Engineer: The target is a UPAR/Ly6 domain-containing protein from Percomorphaceae: MRAALGVLLFFLTLYQGEALRCHVCFSRQSDLCTPTKIQTCPAGQNACAAVRLCFIIVGSSFRGCMNMAVCQGYITAPGVFARCCSTDLCNRSSSFNLRTT

The starting nanobody, numbered sequentially along its chain, is: EVQLLESGGGEVQPGGSLRLSCAASGFTLRFDIVSWYRQAPGKQREWVSTIYIGGYKEYAESVKGRFTISRDNAKNTLYLQMSSLRAEDTAVYYCAKAGEGLFVGGKDEEDFDYWGQGTLVTVKP

A model of the two together, with the target as the first chain:
């Protein structure tokens, strides 16, 4: 019974210690930027994002940690192309150029 | 030129309601991250609420369920509907626009480059 409780507490601490990691970059060009570093996501940022802003006058792109609901909002925004995922380092691929929505 | 002008502040009894407005010019609200902050006397400015480009909304824990952020894209105006007001909500309320290229954040004061002059909300004890 004490050993089983200790195993349960151990798994609980492992789950709390599993922070998502994401590729990070930023560019002032609407083409999706190339990853430059890796970030361990702070609390509340449970997704990796890859986002392109393609407004008429302004374009930029970003990869990084993000709240999933915020990221999903970008997917539906006009002039914005976004991919959201929640597994370790999942936002590296150039498969973003294929429509995911 | 970016300008933000808050209005709608005033005195209110506890449990009362107010609607703050922030008229924006020089940019299109819909294509930016915009938020409300407040500063009580003698305290640091604190984050209240953010609306993101995609329309997702976030709230500080202290105001969840009582405050609602919204925008009217036709009027280029940001709103904060406040209800169930308490004495601790007494503060100068500011609207703010994120810096160019911001995709994340929206809760740290340093994320915002443009600020209004503020509107005072006083909740009588």
């Amino acid at each position: 019974m004490r050993a089983a409780l200790g195993v349960l507490l151990f798994f609980l601490t492992l789950y709390q210690g599993e922070a998502l990691r994401c590729h990070v970059c930023f560019s002032r060009q609407s083409d999706l930027c190339t990853p430059t570093k890796i970030q361990t996501c702070p609390a509340g940022q449970n997704a990796c994002a890859a986002v392109r802003l393609c407004f008429i006058i302004v374009g930029s792109s970003f990869r990084g940690c993000m709240n999933m609901a915020v990221c999903q909002g970008y997917i539906t925004a006009p002039g914005v192309f976004a991919r959201c995922c929640s597994t370790d380092l999942c936002n590296r691929s150039s498969s973003f150029n294929l429509r995911t929505t | 030129e970016v300008q933000l002008l808050e209005s709608g502040g005033g005195e209110v009894q506890p449990g009362g309601s107010l609607r703050l407005s922030c008229a924006a010019s020089g940019f299109t609200l819909r294509f930016d991250i915009v938020s409300w902050y407040r500063q009580a006397p003698g305290k640091q400015r604190e984050w209240v609420s953010t609306i993101y480009i995609g329309g997702y909304k976030e709230y500080a824990e202290s105001v969840k369920g009582r405050f609602t952020i919204s925008r009217d894209n036709a009027k280029n105006t940001l709103y904060l509907q406040m209800s169930s007001l308490r004495a601790e909500d007494t503060a100068v309320y500011y609207c703010a626009k994120a810096g160019e290229g911001l995709f994340v954040g929206g809760k740290d004061e340093e994320d915002f480059d443009y600020w209004g002059q503020g509107t005072l909300v006083t909740v009588k004890p």

Analyst: All structures here are computer models, and the effects on binding are predicted from them, not measured.

Engineer: What does G54I, in the binder's CDR2, do?

Analyst: It is predicted to diminish binding. The glycine only grazes target G73, Y74 and A77, and with isoleucine the nanobody has no reliable placement. There may be too little room for a branched side chain beside the target's helix.

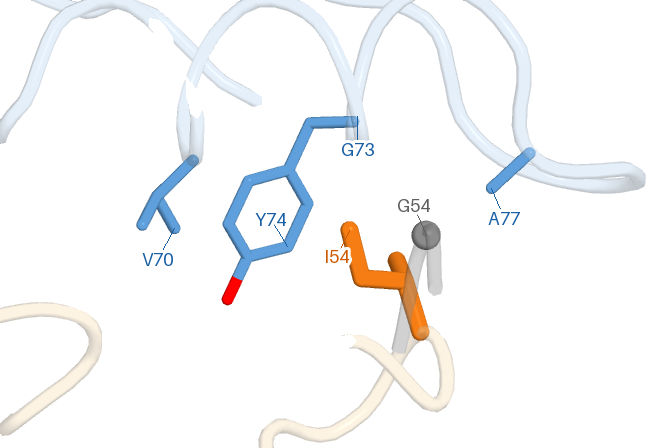
G54I near target V70, G73, Y74 and A77, with the old residue gray, the new one orange and the target's residues blue. Only one of the repeated predictions is pictured each time, with dashes for its possible hydrogen bonds; the text follows the consensus of the predictions, so the two can differ.

Engineer: And G54L, at the same position?

Analyst: Leucine is also predicted to diminish binding, so glycine stays. The light contact with the target again gives way to an uncertain pose. Leucine branches farther from the backbone than isoleucine, which suggests that bulk itself is the trouble.

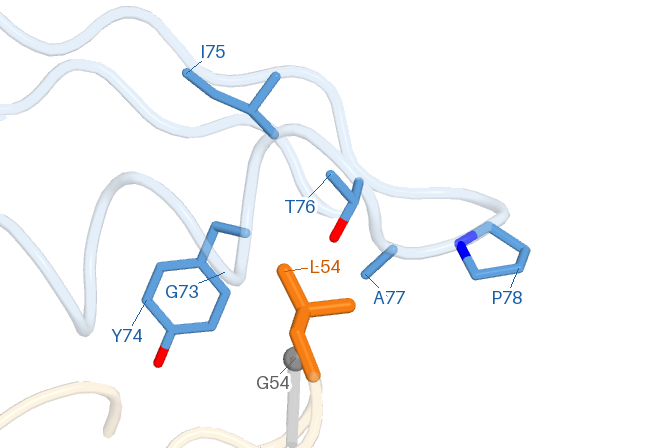
G54L laid onto the parent's pose, near target G73, Y74, A77 and P78.

Engineer: What about V104S, in CDR3?

Analyst: This mutation is predicted to boost binding greatly, and it enters the parent sequence. Valine rests against target F62 and M66. Serine keeps the M66 contact and hydrogen-bonds to the backbone of target C65, so a small polar group probably suits this strand better. Elsewhere, binder F31 gains target I57 and V58, and binder I53 gains target F55, while binder F103 loses target S60 and S61.

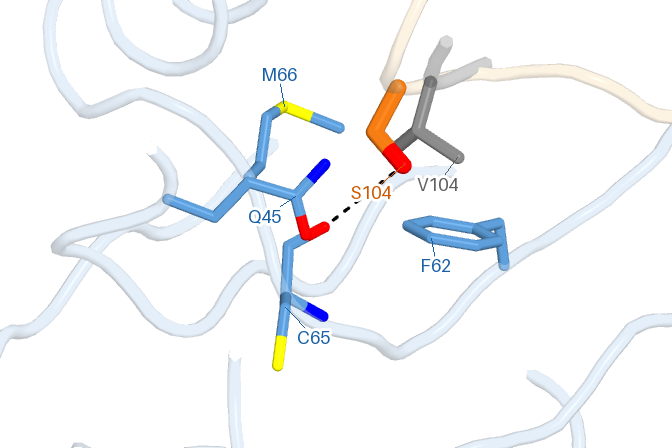
V104S with target Q45, F62, C65 and M66.

Engineer: How does Y52V+G54V fare in CDR2?

Analyst: The pair is predicted to diminish binding sharply. In the parent, binder Y52 lies against V70 on the target's helix, and G54 brushes target Y74 and A77. The variant cannot be placed with confidence. Losing the ring, crowding the glycine site or both could be responsible.

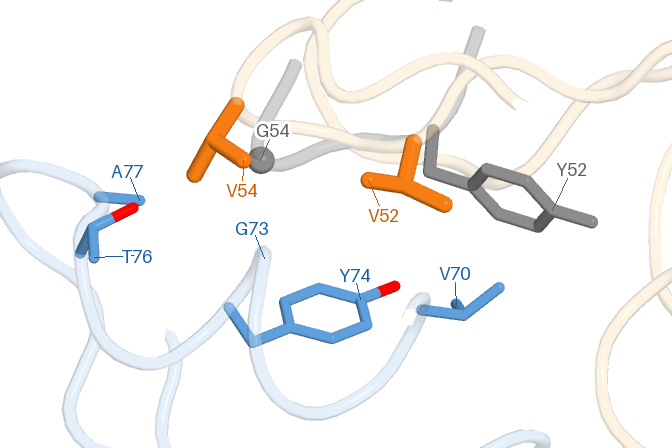
Y52V+G54V near target V70, G73, Y74 and A77.

Engineer: What happens with F31M, in CDR1?

Analyst: It is predicted to diminish binding. Phenylalanine touches target F55, I57 and V58, whereas methionine keeps only F55 and V58. Binder I53 also loses target F55, and binder F103 loses target V51. In this background, the flexible chain seems to cover the hydrophobic patch less well than the ring.

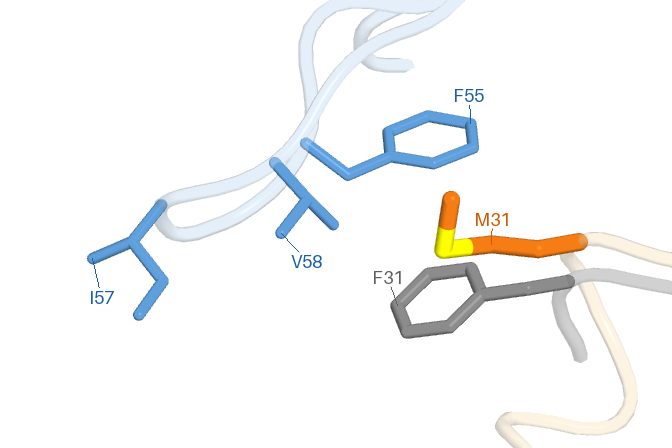
F31M beside target F55, I57 and V58.

Engineer: The next step is F103S+S104V. What follows?

Analyst: Together they are predicted to diminish binding severely. Binder F103 sits among target F26, V51, L53 and F62 and makes a backbone hydrogen bond to target Y74. The mutations remove both that ring and the serine hydroxyl next door, leaving no dependable pose. Valine has already compared poorly with serine at 104, so the cost of F103S itself is unclear.

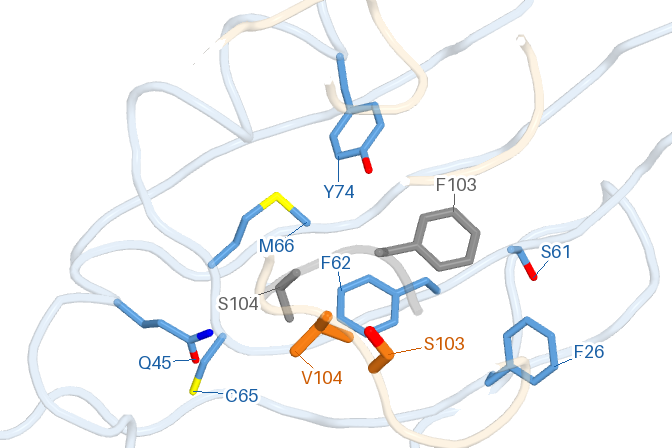
F103S+S104V laid onto the parent's pose, with target F26, F62, C65, M66 and Y74.

Engineer: What does Y52F do?

Analyst: It is predicted to diminish binding greatly. Tyrosine contacts target V70, but the phenylalanine variant has no well-defined position on the target. Only the hydroxyl differs, so that group appears to matter, although the contacts do not show why.

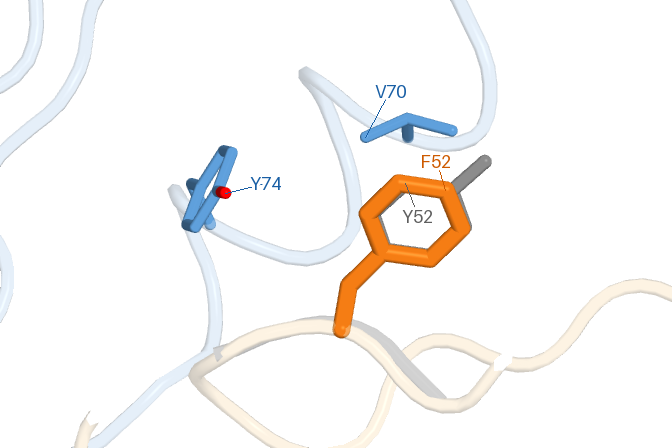
Y52F laid onto the parent's pose, beside target V70 and Y74.

Engineer: And Y52L+I53W?

Analyst: This combination is predicted to diminish binding by a wide margin. In the parent, binder Y52 meets target V70 and binder I53 meets target L53 and F55; afterward, no convincing arrangement emerges. Tryptophan may be too large, but the loss of tyrosine could be enough by itself.

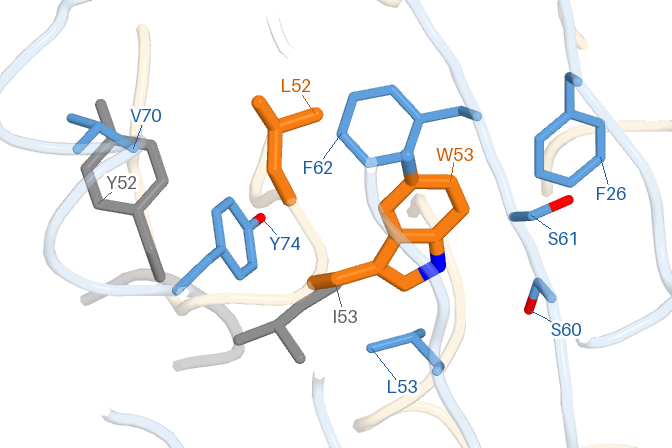
Y52L+I53W with target F26, L53, F62, V70 and Y74.

Engineer: What comes of F31M+L102N, spanning CDR1 and CDR3?

Analyst: The two are predicted to boost binding strongly, and both join V104S in the parent sequence. Compared with phenylalanine, M31 keeps target F55 and V58, gives up I57 and adds L53 and G59. Binder R30 gains target F55 as binder I53 loses it, and binder F103 now nestles against target Y74.

Neither leucine nor asparagine at 102 has a lasting target contact. Since F31M alone is unfavorable in the same parent, the gain appears to need L102N, either by itself or in concert with methionine. It might act through the shape of CDR3.

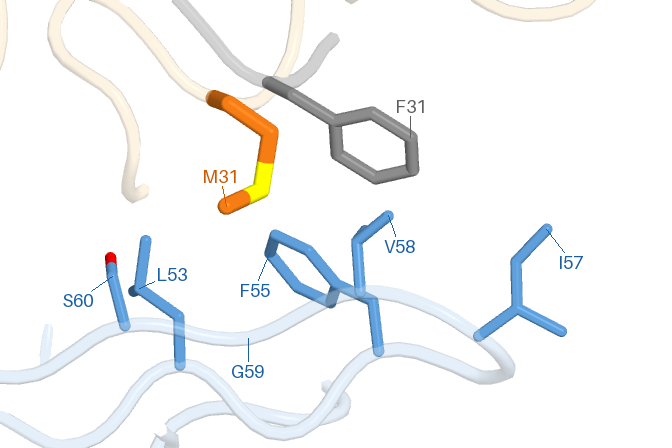
F31M among target L53, F55, I57, V58 and G59.

Engineer: How does G54I behave in this parent sequence?

Analyst: Here it is predicted to diminish binding steeply. Glycine still skims target G73, Y74 and A77, and isoleucine again leaves the pose unresolved. The apparent shortage of space persists in the new background.

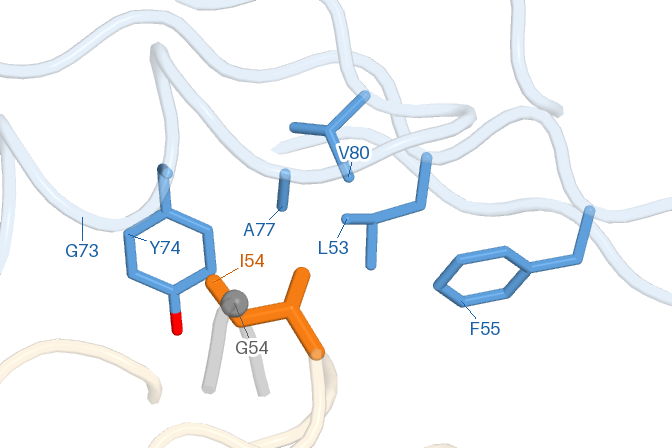
G54I near target L53, F55, G73, Y74 and A77.

Engineer: What about Y56L+F103T?

Analyst: That step is predicted to diminish binding heavily. Binder Y56, in CDR2, leans on target A69 and V70, while F103 fills the hydrophobic cluster around target F62. With both rings replaced by smaller side chains, there is no trustworthy placement. Packing may suffer at either site, and the effects cannot be separated.

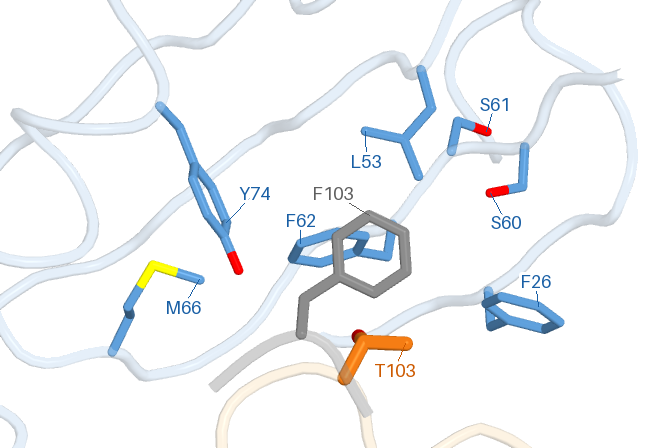
F103T with target F26, L53, F62, M66 and Y74.

Engineer: What is the effect of D32Y, in CDR1?

Analyst: It is predicted to boost binding and is carried into the parent sequence. Neither aspartate nor tyrosine touches the target consistently, so the contacts do not explain the gain. Removing a charge or adding a ring beside binder M31 might help the loop settle.

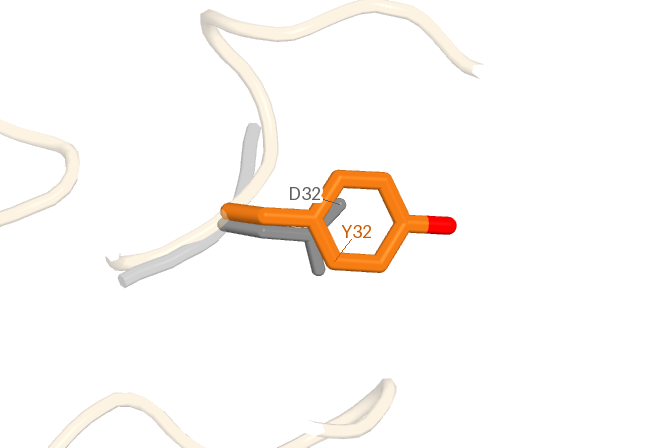
D32Y, with no target residue close enough to be drawn.

Engineer: How does M31Y+F103L compare?

Analyst: These mutations are predicted to diminish binding. Tyrosine at 31 keeps target F55 and V58 but trades L53 and G59 for I57, and binder R30 loses target F55. Leucine at 103 retains target V51, L53, F62 and Y74, along with the backbone hydrogen bond, but misses F26. It seems a partial substitute for the ring, though either mutation could account for the decline.

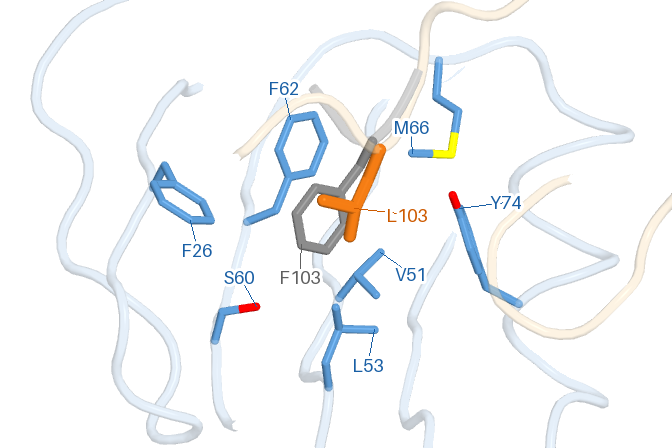
F103L among target F26, V51, L53, F62 and Y74.

Engineer: And I53L+S104F?

Analyst: They are predicted to diminish binding substantially. Leucine at binder position 53 holds on to target L53 and Y74 but loses F55. Phenylalanine at 104 spreads over target F62, R63, G64 and M66, without the hydrogen bond to C65. Binder M31 also loses target L53 and G59, and binder E100 loses target F26. The larger ring may displace the binder, but its effect is not isolated from that of I53L.

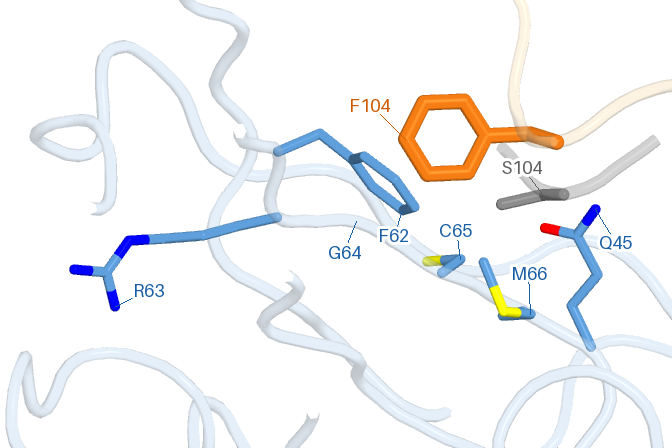
S104F beside target F62, R63, G64, C65 and M66.

Engineer: What does M31E+S104I give?

Analyst: It is predicted to diminish binding greatly. Where methionine covers a largely hydrophobic patch, glutamate scarcely reaches target F55. Isoleucine contacts target F62 and M66, as valine does, and lacks serine's bond to C65. Binder R30 gains a hydrogen bond to the backbone of target P78, but binder I53, E100 and F103 lose target L53, F26 and V51, respectively. Both the added charge and the missing hydroxyl are plausible causes.

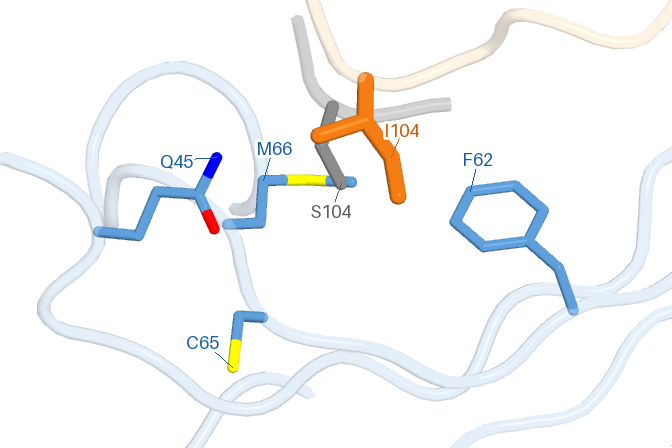
S104I with target Q45, F62, C65 and M66.

Engineer: What about R30Y+E58F, in CDR1 and CDR2?

Analyst: The pair is predicted to diminish binding. Tyrosine at 30 rests on target F55, as arginine does. Binder E58 has a glancing contact with target V70, while phenylalanine there finds no regular partner, and binder M31 loses target G59. The extra aromatic surface seems to add no useful packing, though neither mutation can be singled out.

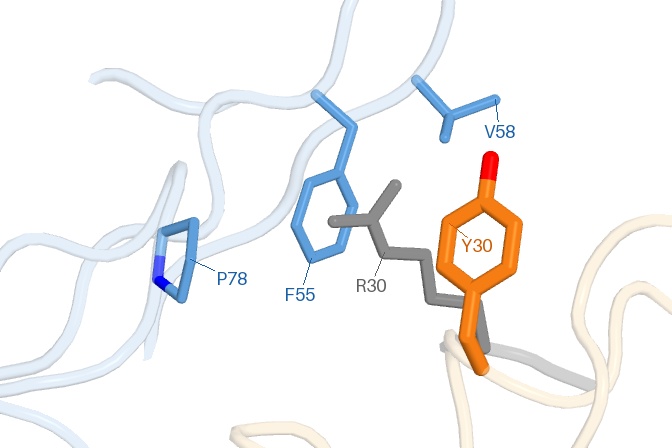
R30Y near target F55, V58 and P78.

Engineer: How does F103I fare on its own?

Analyst: Isoleucine is predicted to diminish binding sharply. It touches only target F62 and M66, giving up F26, V51, L53 and Y74 as well as the backbone hydrogen bond. Being hydrophobic is apparently not enough here: a shorter side chain branching next to the backbone probably cannot span the cluster as the ring does.

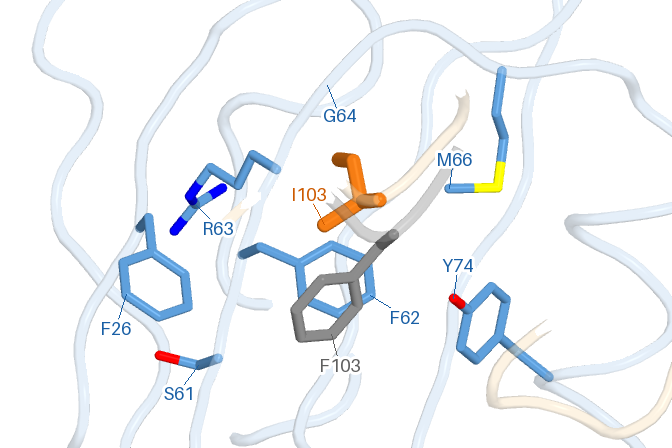
F103I with target F26, F62, M66 and Y74.

Engineer: And Y52M?

Analyst: This mutation is predicted to diminish binding severely. Methionine still meets target V70, and binder S104 gains a hydrogen bond to target Q45, but binder F103 loses its packing against target V51, L53 and Y74. Tyrosine may therefore help orient the whole nanobody, which would fit the poor showing of every variant that replaces it.

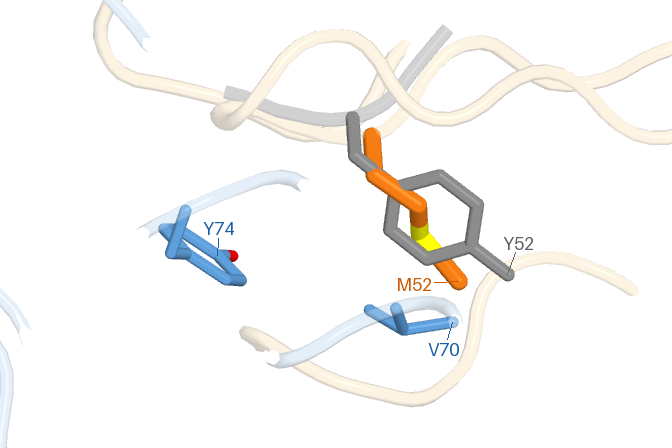
Y52M beside target V70 and Y74.

Engineer: Which design ranks highest overall?

Analyst: The one carrying F31M+D32Y+L102N+V104S. Relative to the start, that set is predicted to boost binding greatly, and the interface is modelled with confidence. Its sequence is: EVQLLESGGGEVQPGGSLRLSCAASGFTLRMYIVSWYRQAPGKQREWVSTIYIGGYKEYAESVKGRFTISRDNAKNTLYLQMSSLRAEDTAVYYCAKAGEGNFSGGKDEEDFDYWGQGTLVTVKP

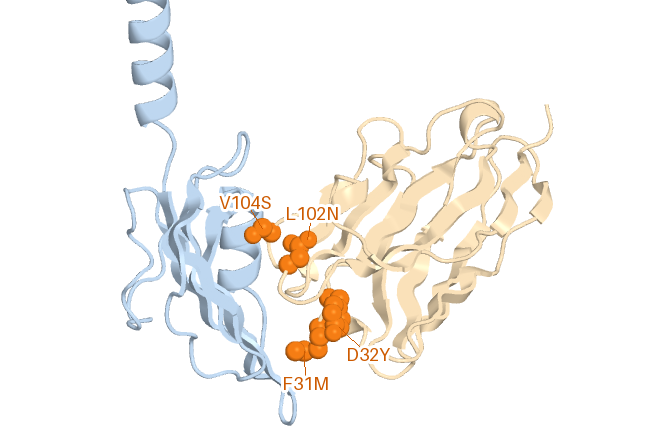
The whole final complex, with the target pale blue, the binder pale orange and the side chains that differ from the start as orange spheres.

Engineer: What does this target want from a binder?

Analyst: In CDR3, the predictions favor phenylalanine at 103 to span target F26, V51, L53, F62 and Y74, with a small serine at 104 to hydrogen-bond to the backbone of target C65. Binder E100 adds a salt bridge to target R28, though no mutation tests its worth.

In CDR2, they favor tyrosine at 52 against target V70 and glycine at 54 beside the helix. Binder I53 and Y56 supply further hydrophobic packing, but are only ever changed alongside other positions. In CDR1, R30 and M31 cover target F55, with methionine favored only in company with N102. Both N102 and Y32 belong to the best design without steadily touching the target, so nearby loop positions deserve attention too.

The predictions argue against adding bulk at binder position 54, replacing Y52 even with phenylalanine, shrinking F103 or putting a hydrophobic side chain at 104. With less certainty, they also disfavor a negative charge at 31.